The target is a DUF4258 domain-containing protein from Desulfonatronovibrionaceae.

Target sequence: MNTLVKMQEALEKRNIIWRRHVLSRMLERNISRDDVFNAIQDGEIIESYPEDKPYPSYLISGFSGNKRIHVVASWDDGAQAVYIITAYIPDEDHFQENGIARKARQ

Starting antibody Fv, each chain numbered sequentially: VH: EVQLQQSGPELVKPGASVKVSCKASGYTSTPGRMYWVKQNHGESLEWIAYIRIPIGITFYNQKFQGKATVTLDKSSSTAFMHLNSLTSEDSAVYYCARQHDIDFFWGQGTLVTVSA VL: QAVVTQESALTTSPGETVTLTCRSSTGAIGDNHRVNWVQEKPDHLFSGLIGVANYRLPGVPARFSGSLTGDKAVLTITGAQTEDEAIYFCALTDIRGAVFGGGTKLTVL

A model of the two together, with the target as the first chain:
């Protein structure tokens, strides 16, 4: 079972953890908790960071309504819990028009 | 690109059941939704249900609660819709459609005819 | 339940620009609904055109574009061609399900 499916199952059980600094940055970006939930439920992992500590992290791209949302989440396999690290709306300066493939960095 | 192949037409009697299949030719472990849609003789479309791929969680249009049951066979990349207690009002073309990211791919349709 | 309204029929000519609209009875079509456009050609041949309000599916001709304007979703065909004669459905999807519009029959003469 892939990690994204495990994260989606955890969301159904409300086993998702939001840090205070994440929530304030989401507010600045006009991204709701529901936006993040929707993006993970209908999204896909587009990058993986298996070396991240204390848990591996993943970049998830998905839609909430007509907005593409990027969510960086870490997965605690022992607790079956998702930790939301950050969320943002991808821009054309860093991602191609599909919102998934990274553009070359200058 | 995902292609969806549906099972062939069904001619059945009132009161019978039918099971429509929808086989994906692409990789189906990628998360998404498989929608089931009824096209009435007036060409209107009604959403019946969707099933989330691969987790298998289902959502139903209340109108079709008790009439339709959708399932997923992950090993064969095949989704199913079972319609029970058929009447002439169930005669229609039924579609599966897969939503993933920006994609929205449709099956070719399955004609179900309920005739005495 | 939401009702999604589309023009029942439109007529255009080859080379003309035509716009098709899609409205929801529950108010503005905004960021809370994912909007899809689907083309139906003869013999019940359905093809996705716009998978999200402004994103064209792979292989769809560039003359098709989607947008959100105020309280409606719009499909624009810039330079219509005779093969564009079809029925066009919009669909609003969210976590609870989907609602389809009644479809617009486009005639290209």
């Amino acid at each position: 079972m892939n990690t994204l499916v495990k994260m989606q199952e955890a969301l159904e059980k409300r086993n998702i953890i939001w840090r205070r600094h994440v929530l304030s940055r989401m507010l600045e970006r006009n991204i709701s908790r529901d936006d993040v939930f929707n993006a993970i439920q209908d999204g896909e992992i587009i990058e993986s960071y298996p070396e991240d500590k204390p848990y591996p992290s993943y970049l998830i791209s998905g839609f909430s309504g007509n907005k593409r949302i990027h969510v960086v989440a870490s997965w605690d396999d022992g607790a079956q819990a998702v930790y939301i690290i950050t969320a943002y709306i991808p821009d054309e300066d860093h991602f191609q028009e599909n919102g998934i493939a990274r553009k070359a960095r200058q | 690109e995902v292609q969806l192949q549906q099972s062939g037409p069904e001619l059945v009697k009132p009161g019978a059941s039918v099971k429509v299949s929808c086989k994906a030719s692409g990789y189906t472990s990628t998360p998404g939704r498989m929608y089931w849609v009824k096209q009435n003789h007036g060409e209107s479309l009604e959403w019946i249900a969707y099933i989330r791929i691969p987790i298998g969680i289902t959502f139903y249009n209340q109108k079709f609660q008790g009439k339709a049951t959708v399932t997923l066979d992950k090993s064969s990349s095949t989704a199913f819709m079972h319609l029970n207690s058929l009447t002439s009002e169930d005669s229609a073309v039924y579609y599966c459609a897969r939503q993933h990211d920006i994609d929205f791919f449709w099956g070719q349709g399955t004609l179900v005819t309920v005739s005495a | 339940q939401a009702v999604v309204t589309q023009e029942s029929a439109l007529t255009t000519s080859p080379g003309e620009t035509v716009t098709l609209t899609c409205r929801s009875s529950t108010g503005a079509i905004g960021d809370n609904h994912r909007v899809n456009w689907v083309q139906e050609k003869p013999d019940h041949l359905f093809s996705g055109l716009i998978g999200v309000a402004n994103y064209r599916l792979p292989g769809v001709p560039a003359r098709f574009s989607g947008s959100l304007t105020g309280d409606k979703a719009v499909l624009t065909i810039t330079g219509a061609q005779t093969e564009d004669e079809a029925i066009y459905f919009c669909a609003l999807t969210d976590i609870r399900g989907a609602v389809f519009g009644g479809g617009t029959k486009l005639t290209v003469l």

All structures and binding effects here are model predictions, not experimental findings.

## Heavy R52E

Heavy R52, in CDR-H2, forms a salt bridge with target E12 and a hydrogen bond to target Q41. The predicted binding verdict on R52E: greatly worsened. The variant has no reliable docking arrangement and is dropped. Reversing the charge probably turns the attraction to E12 into repulsion.

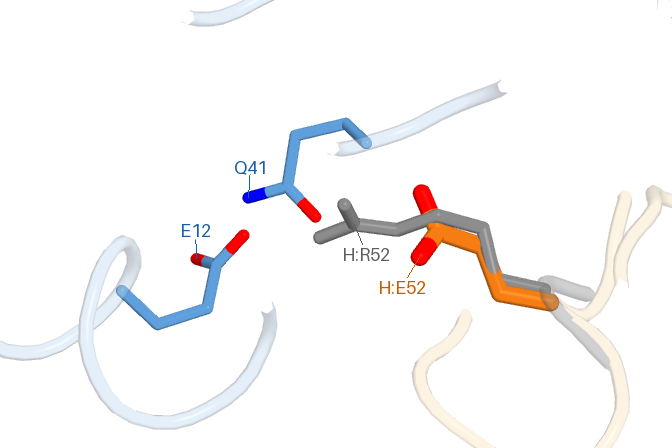
Heavy R52E overlaid on the earlier pose near target E12 and Q41, with the old side chain gray, the new one orange and target residues blue. Here and below, any dashes link polar atoms that lie close in one sampled model; a bond that most other predictions lack is treated as absent in the text.

## Light I95L

Light I95, in CDR-L3, only grazes target N38. Introduce I95L and what you get is no real shift in predicted binding. Leucine rests against target F37, N38 and Q41, but the added contact brings no evident benefit, and the starting design remains the incumbent.

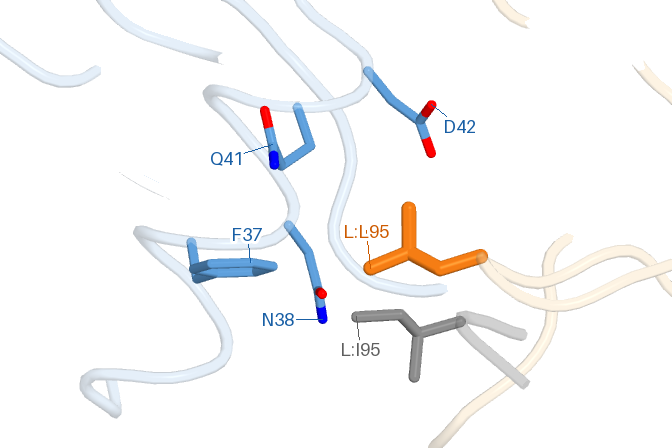
Light I95L with target F37, N38, Q41 and D42.

## Heavy P54L and light H33F

Heavy P54, in CDR-H2, lies against target V5, while light H33, in CDR-L1, makes a backbone hydrogen bond to target N66. With heavy P54L/light H33F, the modelled complex seems more tightly bound, and this variant becomes the incumbent.

Light F33 keeps the backbone bond, and heavy L54 covers both L4 and V5 on a target helix. Leucine plausibly suits this hydrophobic patch, although neither edit is tested alone.

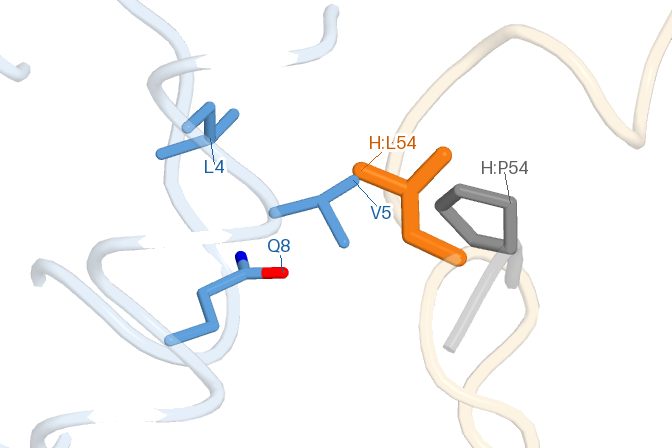
Heavy P54L with target L4, V5 and Q8.

## Light R34L

Light R34, in CDR-L1, lies against target G65. With R34L, predicted binding weakens sharply. No dependable pose emerges, and the incumbent stays. Glycine leaves the target's backbone exposed, a surface that may suit arginine's flat, polar guanidinium group better than a branched hydrocarbon.

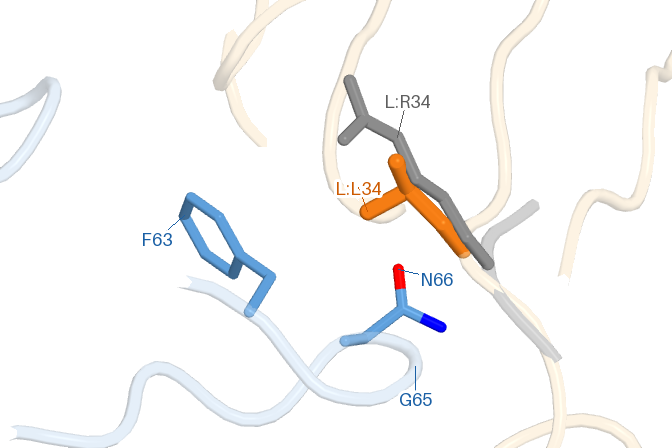
Light R34L with target F63, G65 and N66.

## Heavy I102M

Heavy I102, in CDR-H3, sits against target F63. Predicted engagement of the target by the I102M variant intensifies, and the edit is carried forward. Methionine touches the same residue, so the gain may come from fit: its flexible, unbranched side chain can adapt to an aromatic ring.

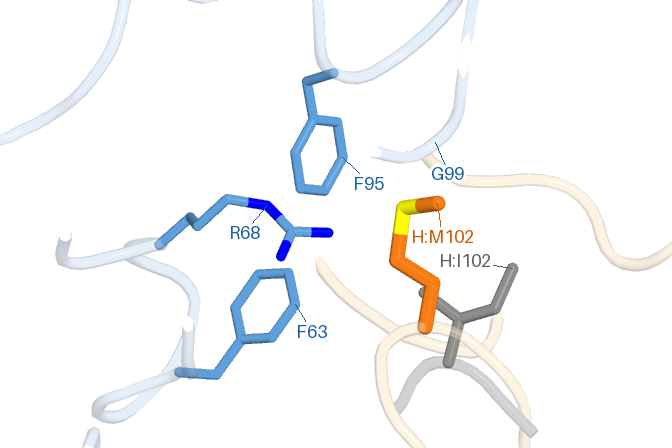
Heavy I102M with target F63, R68, F95 and G99.

## Light G30A and R34K

In CDR-L1, light G30 brushes target N66 and light R34 rests on target G65. With G30A/R34K, predicted binding comes out weaker than for the incumbent, which is retained.

A30 makes a backbone-to-backbone hydrogen bond with N66. K34 trades G65 for contact with target F63 and a salt bridge to target D42, while heavy L54 loses target L4. The new bonds may not repay the lost packing, but this variant cannot separate the two edits.

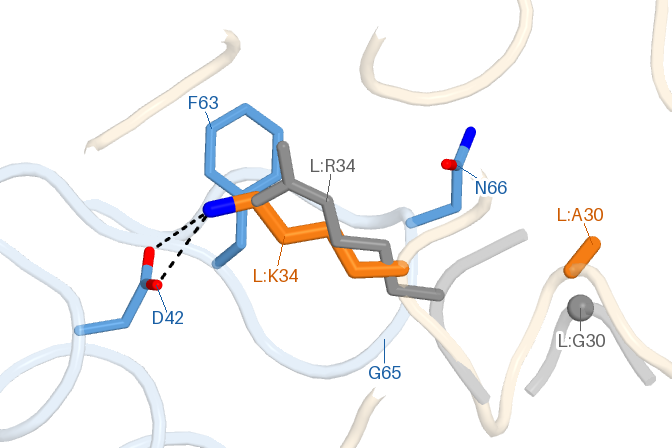
Light G30A/R34K with target D42, F63, G65 and N66.

## Heavy P31R

Heavy P31, in CDR-H1, packs against target G43 and E44. For P31R, the computed binding verdict is much worsened, and the edit is discarded.

Arginine forms a salt bridge with E44 and reaches target I46. However, heavy H100 loses its hydrogen bond to E44, and heavy L54 and I55 lose target L4 and Q8, respectively. The long side chain seems to gain its contacts by unsettling its neighbours.

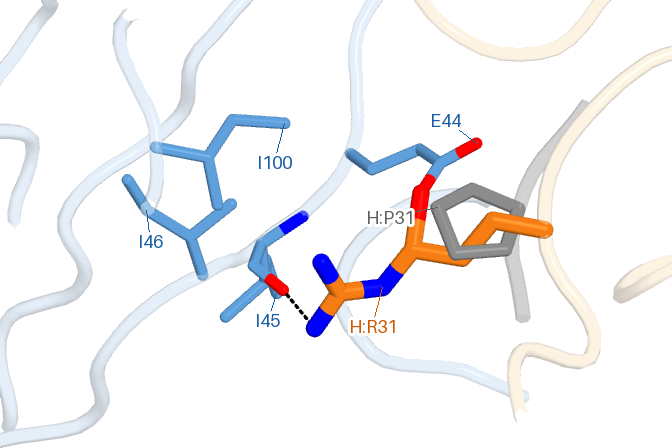
Heavy P31R with target E44, I45, I46 and I100, the old binder overlaid on the new pose.

## Heavy P31S and light R34K

These edits replace the proline against target G43 and E44 and the arginine against target G65. Introduce heavy P31S/light R34K and the model gives a decline in binding, so neither is kept.

Heavy S31 touches only E44, to which heavy S29 gains a hydrogen bond, and light K34 again moves to target F63. Losing the contacts with the two glycines may be costly, though serine's own share is unknown.

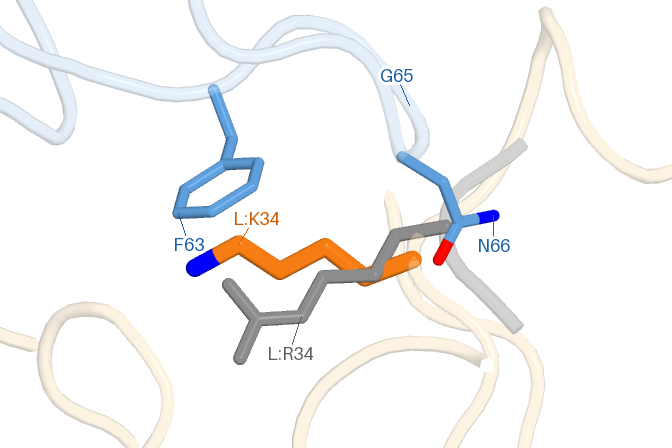
Light R34K with target F63, G65 and N66.

## Heavy M102V and light I95L

Heavy M102 rests on target F63, and light I95 skims target N38 and Q41. With heavy M102V/light I95L, the predicted complex seems more loosely bound, and the incumbent stands.

Light L95 packs against N38 and Q41, but heavy V102 hardly reaches F63 or R68 on the target, and heavy L54 loses target L4 and V5. Since I95L was neutral in an earlier background, the short valine is the likelier cause.

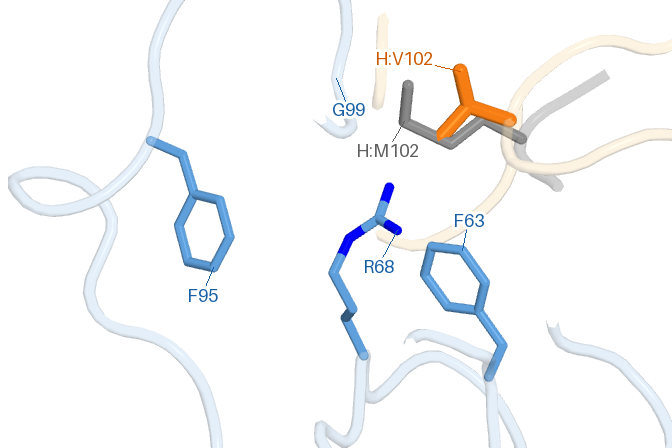
Heavy M102V with target F63, R68, F95 and G99.

## Heavy R33L and light R34P

Heavy R33, in CDR-H1, forms a salt bridge with target D42, and light R34 contacts target G65. With heavy R33L/light R34P, computed binding weakens drastically. The model cannot place the variant with confidence, and it is set aside. Leucine cannot pair with D42, and proline may distort CDR-L1; either could account for the loss.

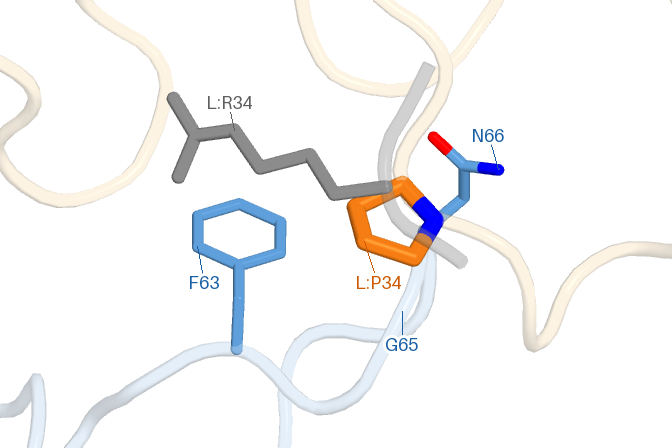
Light R34P overlaid on the earlier pose near target F63, G65 and N66.

## Light R34K

The arginine against target G65 now becomes lysine with no accompanying edit. Modelled engagement of the target by the R34K variant wanes, so arginine stays.

Lysine leaves G65 for target F63 and a salt bridge with target D42, while heavy P31 loses target G43 and heavy L54 loses target L4. Positive charge alone appears insufficient, suggesting that arginine's shape matters. This edit could also explain the decline of both pairs that contain it.

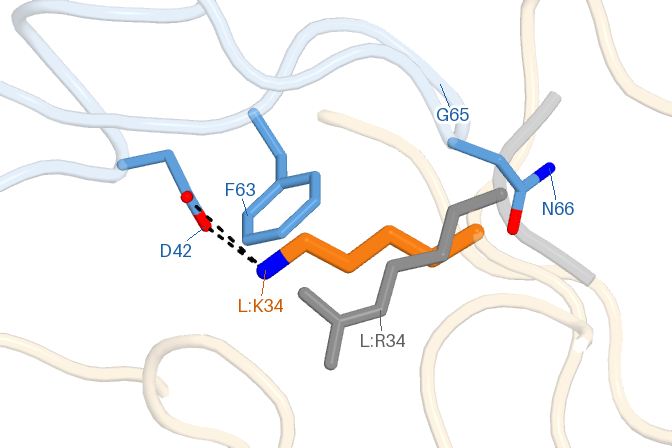
Light R34K with target D42, F63, G65 and N66.

## Light G30A

Light G30 has only a glancing contact with target N66. With G30A alone, predicted binding comes out about equal to that of the incumbent, which keeps its place. Alanine touches N66 just as lightly, so the extra methyl group seems tolerated without being useful.

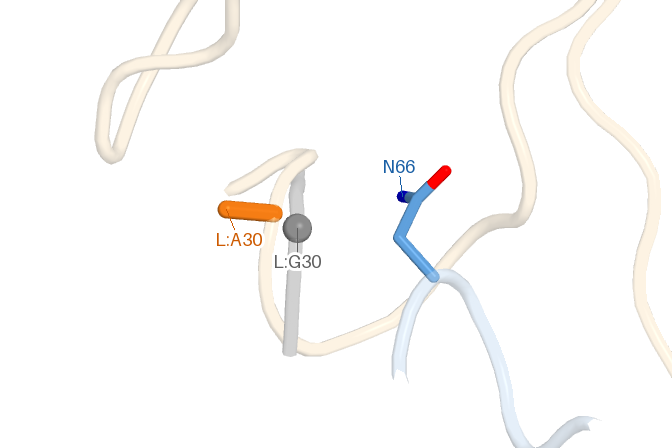
Light G30A with target N66.

## Heavy M102L

Heavy M102 lies on the ring of target F63. The predicted verdict on M102L is worsened binding, and methionine is retained. Leucine still meets F63, so the contacts do not explain the drop. Like isoleucine and valine it is branched, and it may follow the ring less closely.

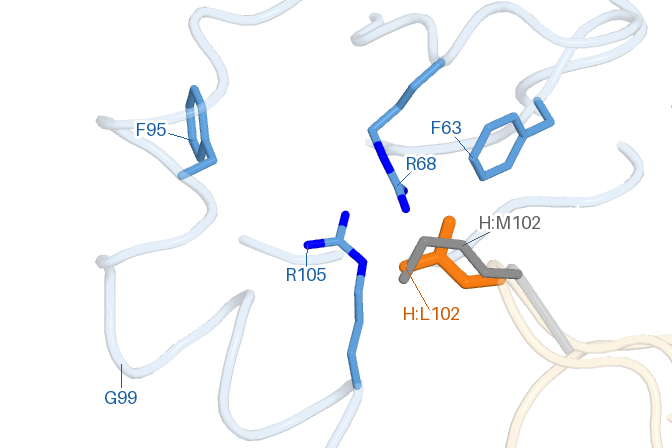
Heavy M102L with target F63, R68, F95, G99 and R105.

## Light N54L

Light N54, in CDR-L2, has no lasting contact with the target. Introduce N54L and what you get is a decline in predicted binding, leaving the incumbent unchanged. Leucine makes no lasting contact either, but neighbouring light A53 stops packing against target N66. The effect may be indirect, through the shape of the loop.

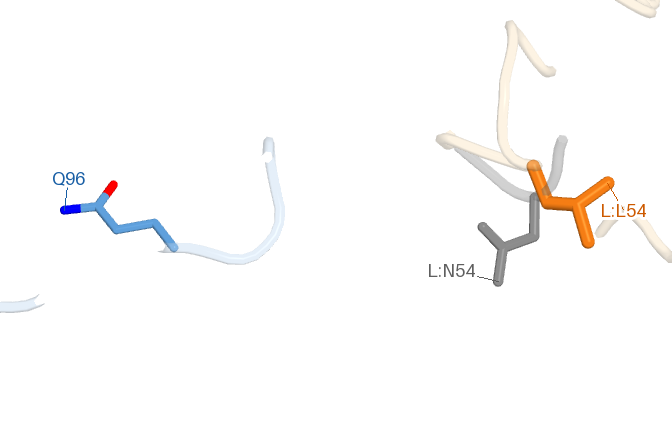
Light N54L with target Q96.

## Heavy P31N

Heavy P31 rests against target G43 and E44 but cannot donate a hydrogen bond. With P31N, the modelled complex seems more tightly bound, and the variant becomes the incumbent.

Asparagine hydrogen-bonds to the backbone of target Q41 and G43. Heavy S29 gains a bond to target E44, and heavy M102 adds contact with target N98. The amide probably has the right reach for this exposed backbone, whereas arginine seems too long and serine may be too short.

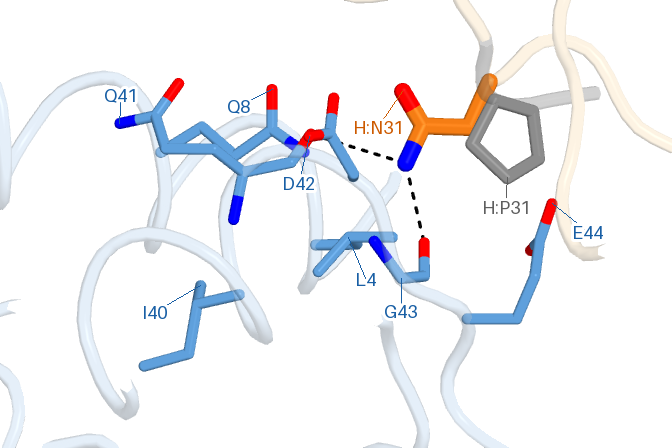
Heavy P31N with target L4, Q8, I40, Q41, D42, G43 and E44.

## What the target asks of a binder

The best design carries heavy P31N/P54L/I102M and light H33F. It is predicted to bind far better than the starting design, with a confidently modelled interface.

Final sequence: VH: EVQLQQSGPELVKPGASVKVSCKASGYTSTNGRMYWVKQNHGESLEWIAYIRILIGITFYNQKFQGKATVTLDKSSSTAFMHLNSLTSEDSAVYYCARQHDMDFFWGQGTLVTVSA VL: QAVVTQESALTTSPGETVTLTCRSSTGAIGDNFRVNWVQEKPDHLFSGLIGVANYRLPGVPARFSGSLTGDKAVLTITGAQTEDEAIYFCALTDIRGAVFGGGTKLTVL

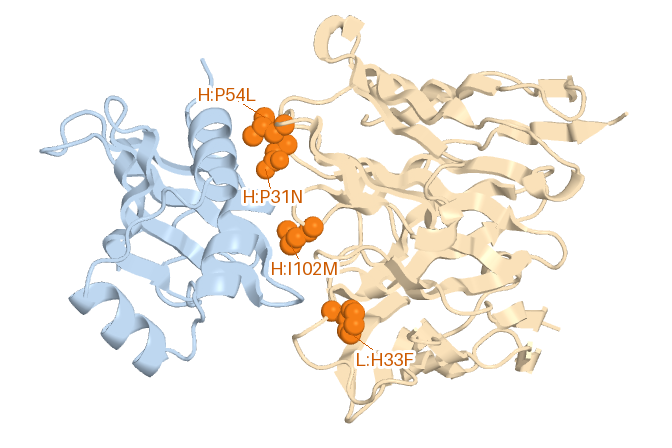
The whole final complex, with the target pale blue, the binder pale orange and side chains that differ from the start as orange spheres.

On the target's polar surface, the predictions favor arginines at heavy 52 and 33, paired with E12 and D42, and a compact amide at heavy 31 for the backbone of Q41 and G43. Heavy S29 and H100 hydrogen-bond to target E44, and heavy D101 pairs with target R68.

For the hydrophobic patches, they favor flexible methionine at heavy 102 against target F63. Leucine at heavy 54 covers target L4 and V5, though its benefit is not separated from that of light F33. At the target's G65 and N66 loop, they favor arginine at light 34, with backbone hydrogen bonds from CDR-L1 and CDR-L2 holding N66.

The predictions argue against an acid at heavy 52, arginine at heavy 31, branched side chains at heavy 102, leucine at light 54, and even the conservative lysine at light 34. A new contact or salt bridge is no assurance of better predicted binding, especially when existing contacts are lost to make it.